The target was the perlucin-like protein of Haliotis.

Target sequence: MFSLKVLVIMCSMFGTAVGECPSGYLRHEESCYALIYIKASWAEAAVYCQAVGAHLAYVETASEQNFLEGLLGRSSSSLSTGYVWLGAIEYLVRGEWQWGFKGGKVVQTWWNPGSPEYISKNGERQACLTLTRSLGFKWNDEFCDVRHNFICETDAAEPGSLVG

Starting nanobody, numbered sequentially along the chain: EVQLVESGGGLVQAGGSLRLSCAASGFTFSYALMGWYRQAPGKQRVVVASILLDFLTDYPDSVKGRFTISRDNAKNTVYLQMNSLKPEDTAVYYCAKYDPGVIDPSHWGQGTQVTVSS

A model of the two together, with the target as the first chain:
Amino acid sequence: MFSLKVLVIMCSMFGTAVGECPSGYLRHEESCYALIYIKASWAEAAVYCQAVGAHLAYVETASEQNFLEGLLGRSSSSLSTGYVWLGAIEYLVRGEWQWGFKGGKVVQTWWNPGSPEYISKNGERQACLTLTRSLGFKWNDEFCDVRHNFICETDAAEPGSLVG
Amino acid sequence: EVQLVESGGGLVQAGGSLRLSCAASGFTFSYALMGWYRQAPGKQRVVVASILLDFLTDYPDSVKGRFTISRDNAKNTVYLQMNSLKPEDTAVYYCAKYDPGVIDPSHWGQGTQVTVSS
């Protein structure tokens, strides 16, 4: 039998635990995600996400990875390429990936077999992170100036603090 | 209320040019993904240009190099410059607005007719 305290806690948990996402974003746990259906380089995508109060998506847990695999699986036929940008770059040290320019080190990973390849072409390296359609949206390194669709992520914020 | 109002359509001879305009209101225009679609008689509506910010643009091969999308954020207006027009470009042209994370446009204008004569 639910007591009044349990009902109040459940209602409060619904009201307070369910942060609002901006229009068009999908909620997963404490974050909101939106797939952006125009192609951009990694830097252009990062600039756009930041301009709207978000960032290119970080994937720090298996729960997040599984959520994005599902989201992209449902949207697969609408993707402009076989790849989608995430927010990681190989910044200063070969083999060390970082979430954005101010995020933490990438620790847990979901690389495709054989990735990262670190292919160099004309003095450029594959140093930016994608999810790859052909391998179930696992991770791949890619040249950062190539244009792909991308995912913006923002925190699910308290009511009244979201940038719409 | 989101409103999109197209203008600039008309009759033009093959090889000619037209510039379409779409006046937008009721939303934060500068960050919205905007597009131009066209619908030829008996055909489905298809995208011919999209723009995010003032420089991220995309076009299908059928119009690439001939059509240019642009925007003026001070005037809340999206443009489609159409050059080297062909009879197969004859269609009703629609301005469209997307929401983030949604593949299909959330709002459409009423359309403007473009007719290209041979």

Nothing was measured in the laboratory, and every structure and change in binding described here was a computational prediction.

The first step set arginine in place of Gly101, in the binder's CDR3, against the starting design, and the predicted advantage lay with the starting design by a wide margin. Gly101 had formed a backbone-to-backbone hydrogen bond with target Leu35, whereas the arginine could not be placed with confidence. Main chains that approach so closely may leave little room for a long, charged side chain, although no reliable structure confirmed this. Glycine was retained.

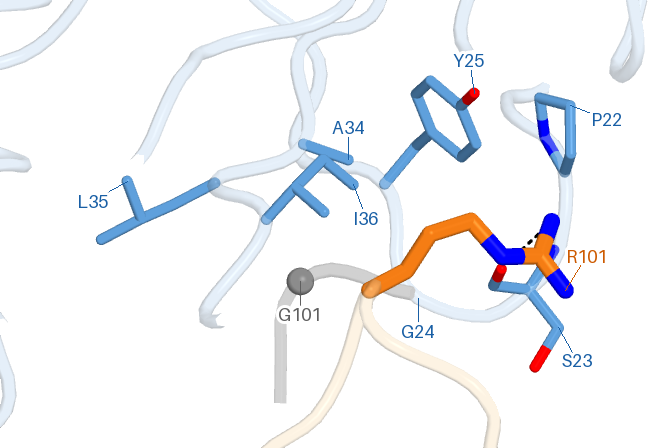
Arginine (orange) in place of binder Gly101 (gray), with target residues including Gly24, Tyr25 and Leu35 in blue. Only one of the repeated predictions is pictured each time, with dashes for its possible hydrogen bonds; the discussion ignores those that don't recur across predictions.

The variant with tyrosine in place of Ile51, in CDR2, looked in the prediction like a worse binder than the best design so far, which was still the starting one. Ile51 had only grazed target Ile38, and the position of the tyrosine was uncertain. The contacts therefore did not explain the loss, and the substitution was dropped.

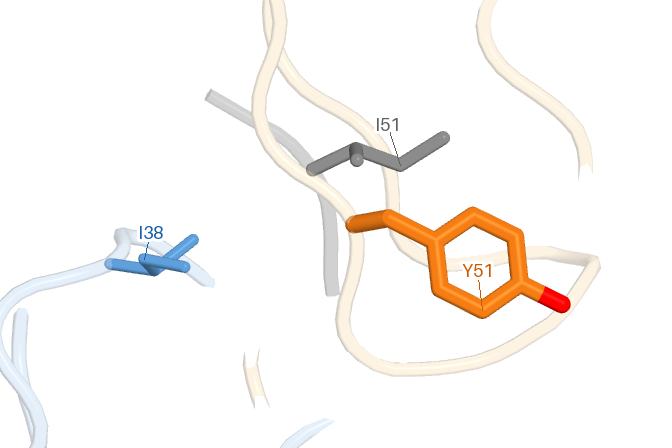
Tyrosine in place of binder Ile51, shown with target Ile38.

Swapped into the best design so far, proline in place of Ile103 in CDR3 greatly boosted predicted binding. Both side chains rested against target Tyr37 and Ser78, so the partners at this position were unchanged. Elsewhere, binder Asp58 gained a salt bridge to target Arg147, and binder Tyr31 lost contact with target Ala51. Proline offers a compact nonpolar ring and restricts the backbone, and it may have held the loop in a shape suited to this surface. Pro103 was carried forward.

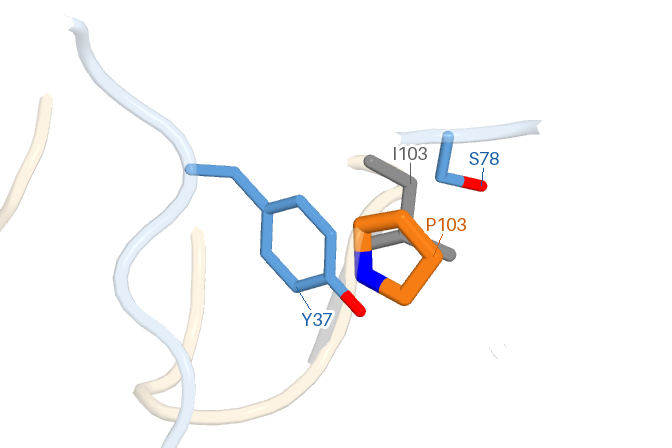
Proline in place of binder Ile103, shown with target Tyr37 and Ser78.

Versus this new best design, the variant with valine in place of Leu52 in CDR2 was predicted to bind far worse. Valine still met target Ile38 and Tyr48, as leucine had, but the surrounding contacts shifted. Binder Tyr31 parted from target Val52, binder Phe55 from target Glu44, and binder Asp58 lost a salt bridge to target Lys39. New contacts from binder Leu53 and Phe55, to target Ala51 and Val47 respectively, did not compensate. The shorter, beta-branched side chain perhaps reached its partners only by changing how the binder sat. Leucine stayed.

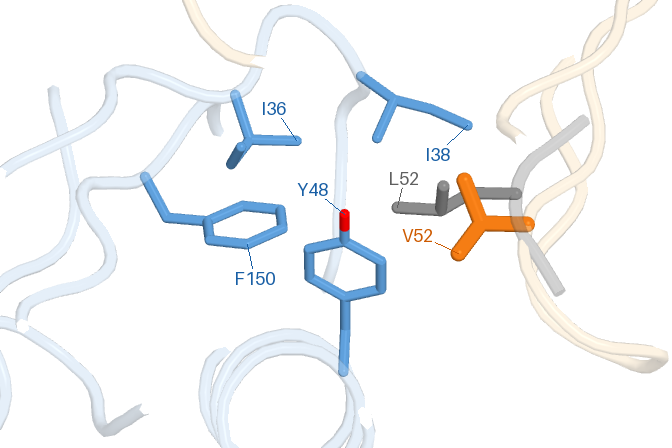
Valine in place of binder Leu52, shown with target Ile36, Ile38, Tyr48 and Phe150.

Carrying valine in place of Pro100 in CDR3, the binder was expected to attach more firmly. Proline had lain against target Tyr25, and valine covered both that residue and the adjacent Gly24. Binder Phe55 also gained contact with target Val47, while the backbone hydrogen bond between binder Gly101 and target Leu35 disappeared. The broader packing apparently outweighed the lost bond, which was plausible because polar backbone groups can often bond to water instead. Val100 joined Pro103 in the best design so far.

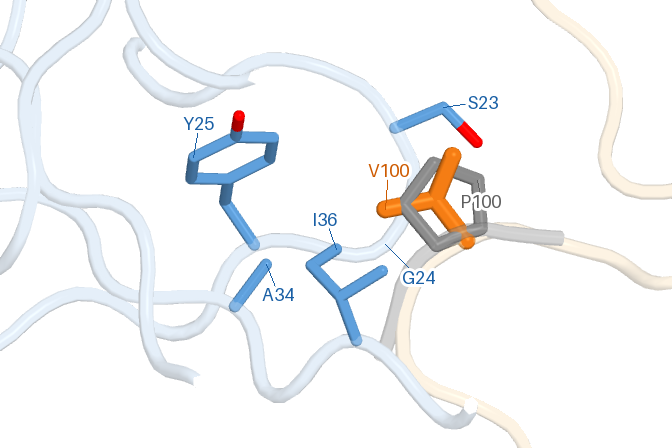
Valine in place of binder Pro100, shown with target residues including Gly24, Tyr25 and Ile36.

In the next step, threonine in place of Ile51 pushed predicted binding downward. Each residue made only glancing contact with target Ile38, so the interface offered no direct explanation. Since a larger aromatic residue and a smaller polar one had both fared worse here, isoleucine may have mattered mainly by supporting CDR2 from within the nanobody. It was kept.

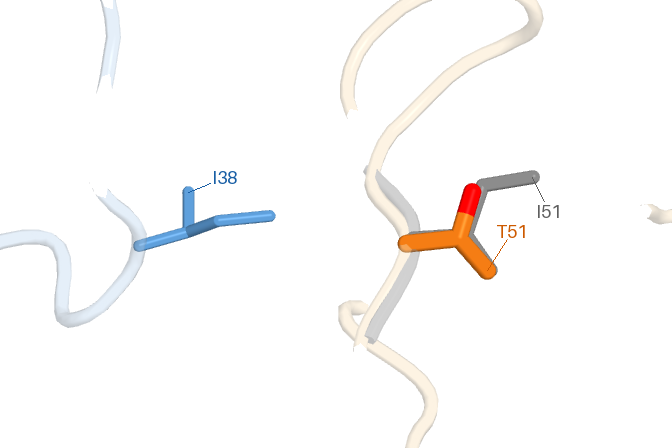
Threonine in place of binder Ile51, shown with target Ile38.

When tyrosine in place of Val100 was compared with the best design so far, the computed advantage went heavily to valine. The tyrosine kept the contacts with target Gly24 and Tyr25, extended to Ala34, Ile36, Tyr48 and Val52, and formed a hydrogen bond to Tyr25. Binder Tyr31 added a backbone hydrogen bond to target Tyr48. These richer contacts did not account for the result. Fitting the large ring may have carried a cost in strain or desolvation, and valine remained.

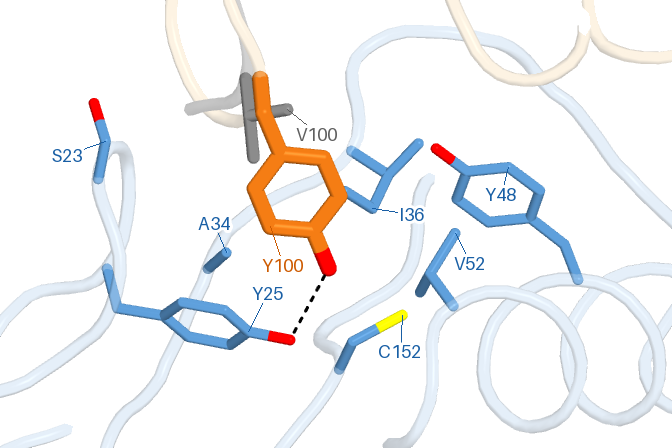
Tyrosine in place of binder Val100, shown with target residues including Tyr25, Ala34, Ile36, Tyr48 and Val52.

The variant with tyrosine in place of Leu52 looked, as modelled, like a much poorer binder than the best design so far. Leucine had spanned target Ile38 and Tyr48, but tyrosine held only Tyr48, and binder Tyr31 lost its contact with target Val52. Taken with the earlier valine substitution, this suggested a site sensitive to shape, where leucine fitted better than either a shorter or a bulkier residue. Leu52 was again retained.

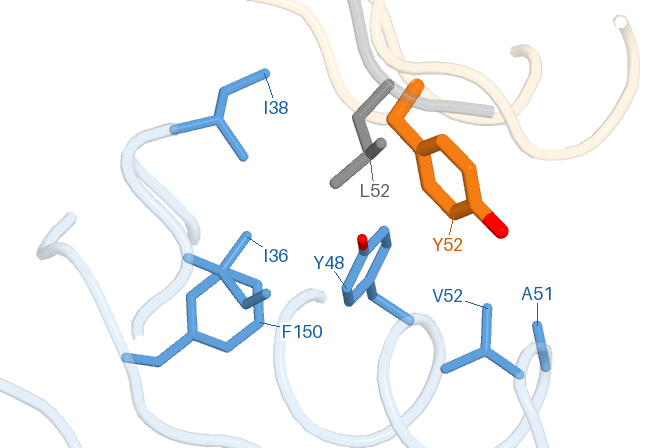
Tyrosine in place of binder Leu52, shown with target residues including Ile38, Tyr48 and Val52.

Introduced together, aspartate in place of Leu33 in CDR1 and threonine in place of Asp58 in CDR2 impaired predicted binding. Leu33 had leaned on target Ile38, whereas the aspartate lay against target Tyr48 and formed a hydrogen bond with it. Asp58 had contacted target Ile38 and Lys39 and made salt bridges to Lys39 and Arg147, but threonine merely brushed all three.

The neighbouring contacts rearranged as well. Binder Leu53, Phe55 and Tyr98 picked up target Val52, Tyr48 and Ile38, respectively, while binder Tyr31, Phe55 and Leu56 let go of target Val52, Glu44 and Ile38. Placing a charge beside a nonpolar patch could have been costly, as could removing one from a basic patch, but this step could not separate the two. Neither substitution was kept.

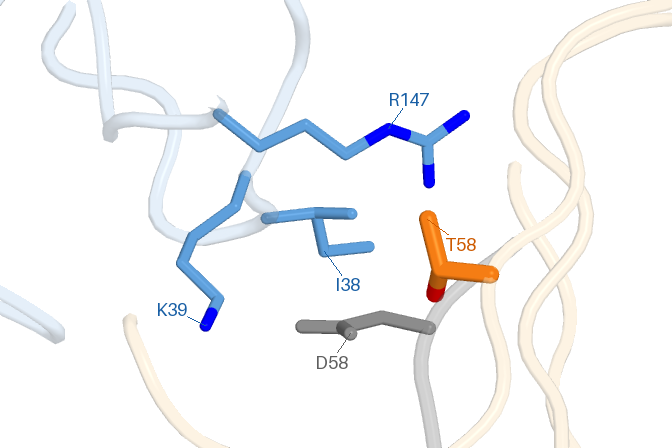
Threonine in place of binder Asp58, shown with target Ile38, Lys39 and Arg147.

Relative to the best design so far, methionine in place of Gly101 gave far weaker predicted binding. By this stage the glycine only skimmed target Gly24, Leu35 and Tyr37, while methionine settled against target Leu26, Ala34, Leu35 and Leu71. The added nonpolar contact might have seemed helpful and did not explain the decline. One possibility was that CDR3 needed a backbone conformation readily available only to glycine. The substitution was set aside.

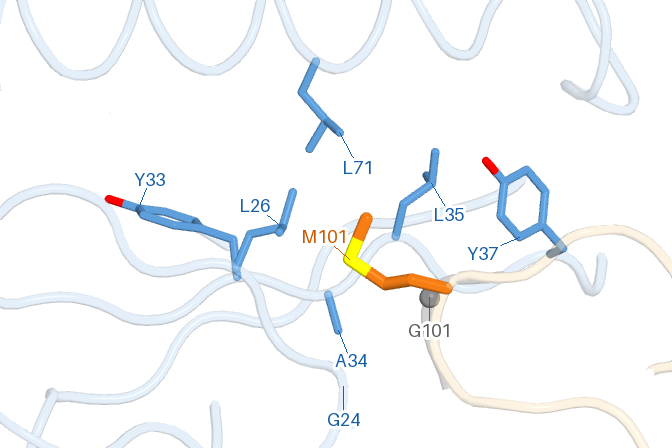
Methionine in place of binder Gly101, shown with target residues including Leu26, Ala34, Leu35 and Leu71.

With leucine in place of Gly101, the binder was expected to hold the target much less firmly. No dependable arrangement emerged for the leucine to compare with glycine's light contacts at target Gly24, Leu35 and Tyr37. A charged side chain, a flexible nonpolar one and a branched nonpolar one had now all been strongly disfavored, which pointed to limited space or backbone geometry more than to polarity. Gly101 stayed.

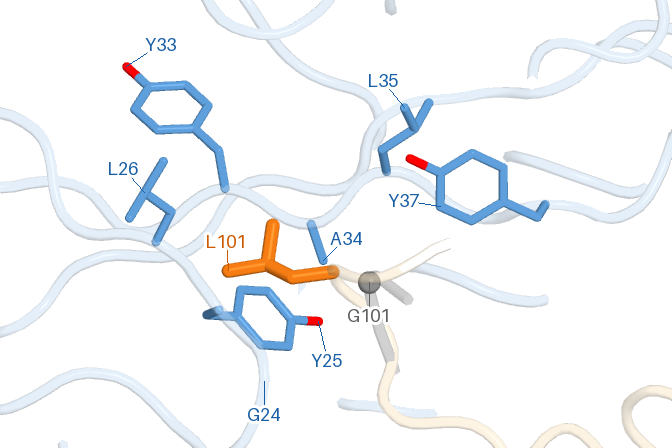
Leucine in place of binder Gly101, shown with target residues including Gly24, Leu35 and Tyr37.

A paired step in CDR2, leucine in place of Phe55 and tyrosine in place of Leu56, lowered computed binding. Phe55 had lain across Glu44 and Val47 on a target helix, and its replacement found no lasting contact. Tyr56 took over those two partners but gave up target Ile38 and Ala40, which Leu56 had touched along with Glu44. Binder Leu33, Ser50 and Leu52 gained contacts with target Tyr48, Ile38 and Phe150, respectively, and binder Asp58 lost its packing against target Ile38. Moving the aromatic ring along by one position seemed to leave one residue doing part of the work of two, though neither substitution could be blamed alone. Both were discarded.

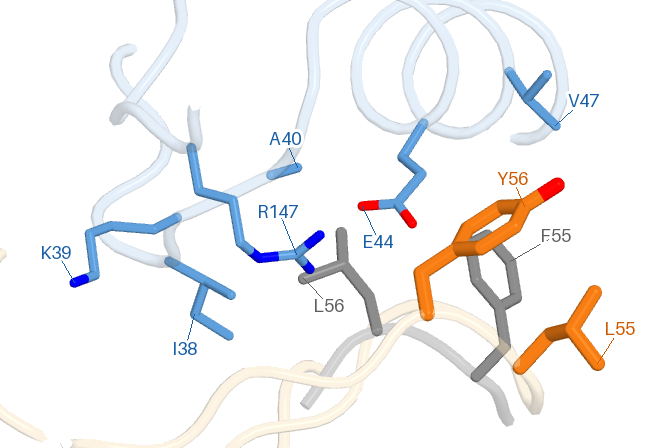
Leucine in place of binder Phe55 and tyrosine in place of binder Leu56, shown with target residues including Ile38, Ala40, Glu44 and Val47.

Alanine in place of Val102 in CDR3, set against the best design so far, produced roughly a tie in predicted binding. Both residues made only marginal contact with target Tyr37, so trimming the side chain probably removed little that the interface used. With no clear gain, valine was left in place.

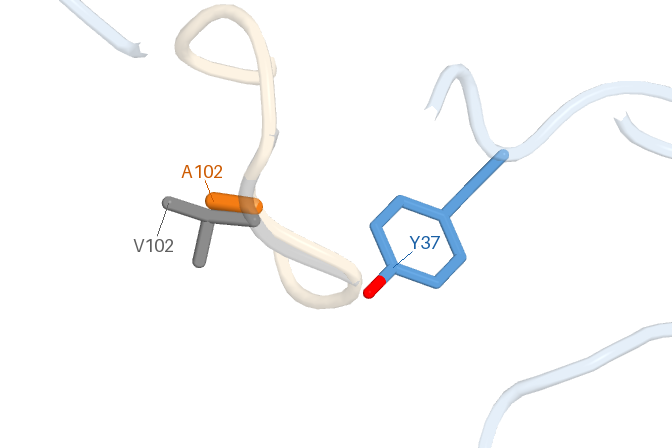
Alanine in place of binder Val102, shown with target Tyr37.

The variant with isoleucine in place of Pro103, a return to the starting residue, appeared in the prediction to be a far worse binder than the best design so far. Once more, both residues contacted target Tyr37 and Ser78. The preference for proline thus held with either proline or valine at position 100, and it probably reflected ring shape or loop stiffness, since the partners did not change. Pro103 was retained.

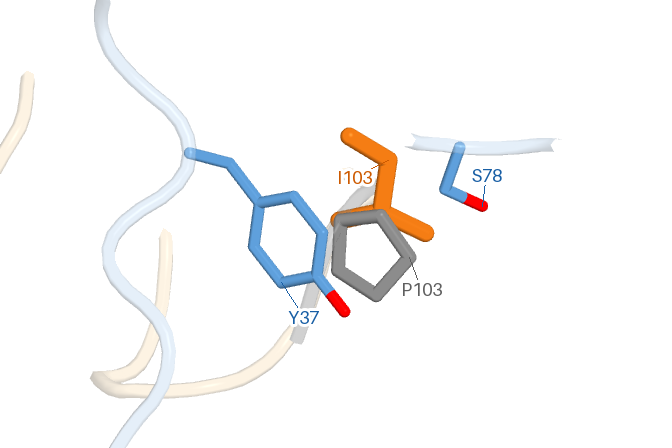
Isoleucine in place of binder Pro103, shown with target Tyr37 and Ser78.

Brought into the best design so far, threonine in place of Ala32 in CDR1 and isoleucine in place of Leu56 in CDR2 improved predicted binding. Neither residue at position 32 made a persistent contact with the target, and Ile56 met target Ile38, Ala40 and Glu44, as leucine had. Beta-branching might have steadied either loop or refined the fit at position 56, but the contacts revealed no cause, and neither substitution was tested alone. Both were carried forward.

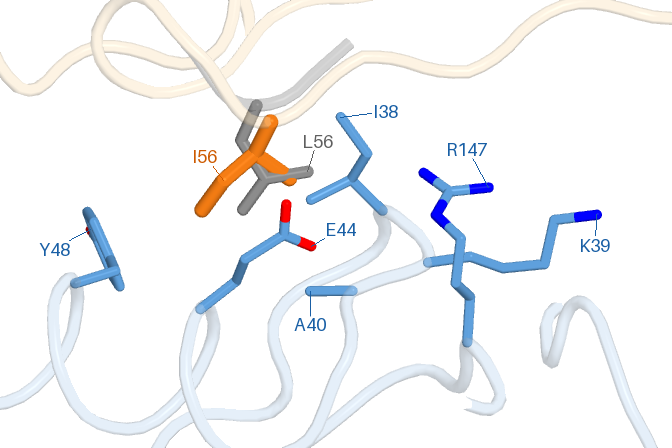
Isoleucine in place of binder Leu56, shown with target residues including Ile38, Ala40 and Glu44.

The best design of the series differed from the starting nanobody by Thr32, Ile56, Val100 and Pro103. It was predicted to bind far better than the starting design, and its interface was modelled with confidence.

Final sequence: EVQLVESGGGLVQAGGSLRLSCAASGFTFSYTLMGWYRQAPGKQRVVVASILLDFITDYPDSVKGRFTISRDNAKNTVYLQMNSLKPEDTAVYYCAKYDVGVPDPSHWGQGTQVTVSS

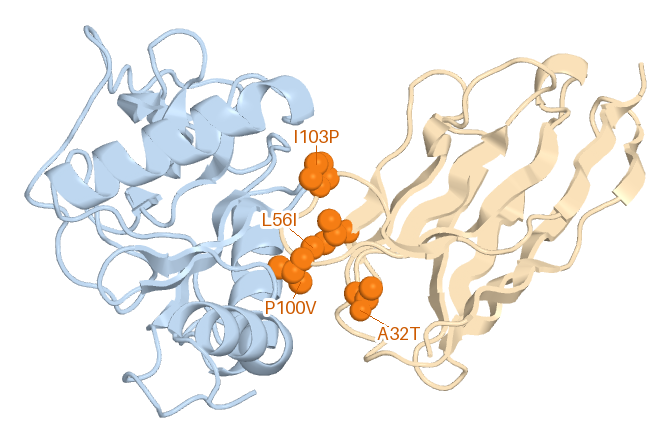
The whole final complex, with the target in pale blue, the binder in pale orange and the side chains that differ from the starting design as orange spheres.

Overall, the predictions favored a binder that covered the target's Ile38 and the helical surface from Glu44 to Val52 with closely fitted nonpolar side chains. CDR2 supplied most of these. Leu52 bridged target Ile38 and Tyr48, Leu53 met target Tyr48, the ring of Phe55 lay over target Glu44 and Val47, and the aliphatic Ile56 reached target Ile38, Ala40 and Glu44. From CDR1, Leu33 and Tyr31 added contacts with target Ile38 and Val52, respectively. Beside this patch, the favored design answered the target's Lys39 and Arg147 with the acidic Asp58, while binder Thr57 made a backbone hydrogen bond to the same arginine.

In CDR3 the predictions favored compact residues: valine at 100 against target Gly24 and Tyr25, glycine at 101, and proline at 103 against target Tyr37 and Ser78, with either valine or alanine tolerated at 102. They disfavored bulky side chains at 100 and 101, even those that made more contacts, as well as the smaller and larger replacements tried for Ile51 and Leu52. They also disfavored the paired substitutions that moved the acidic group from position 58 to 33 or the aromatic ring from 55 to 56.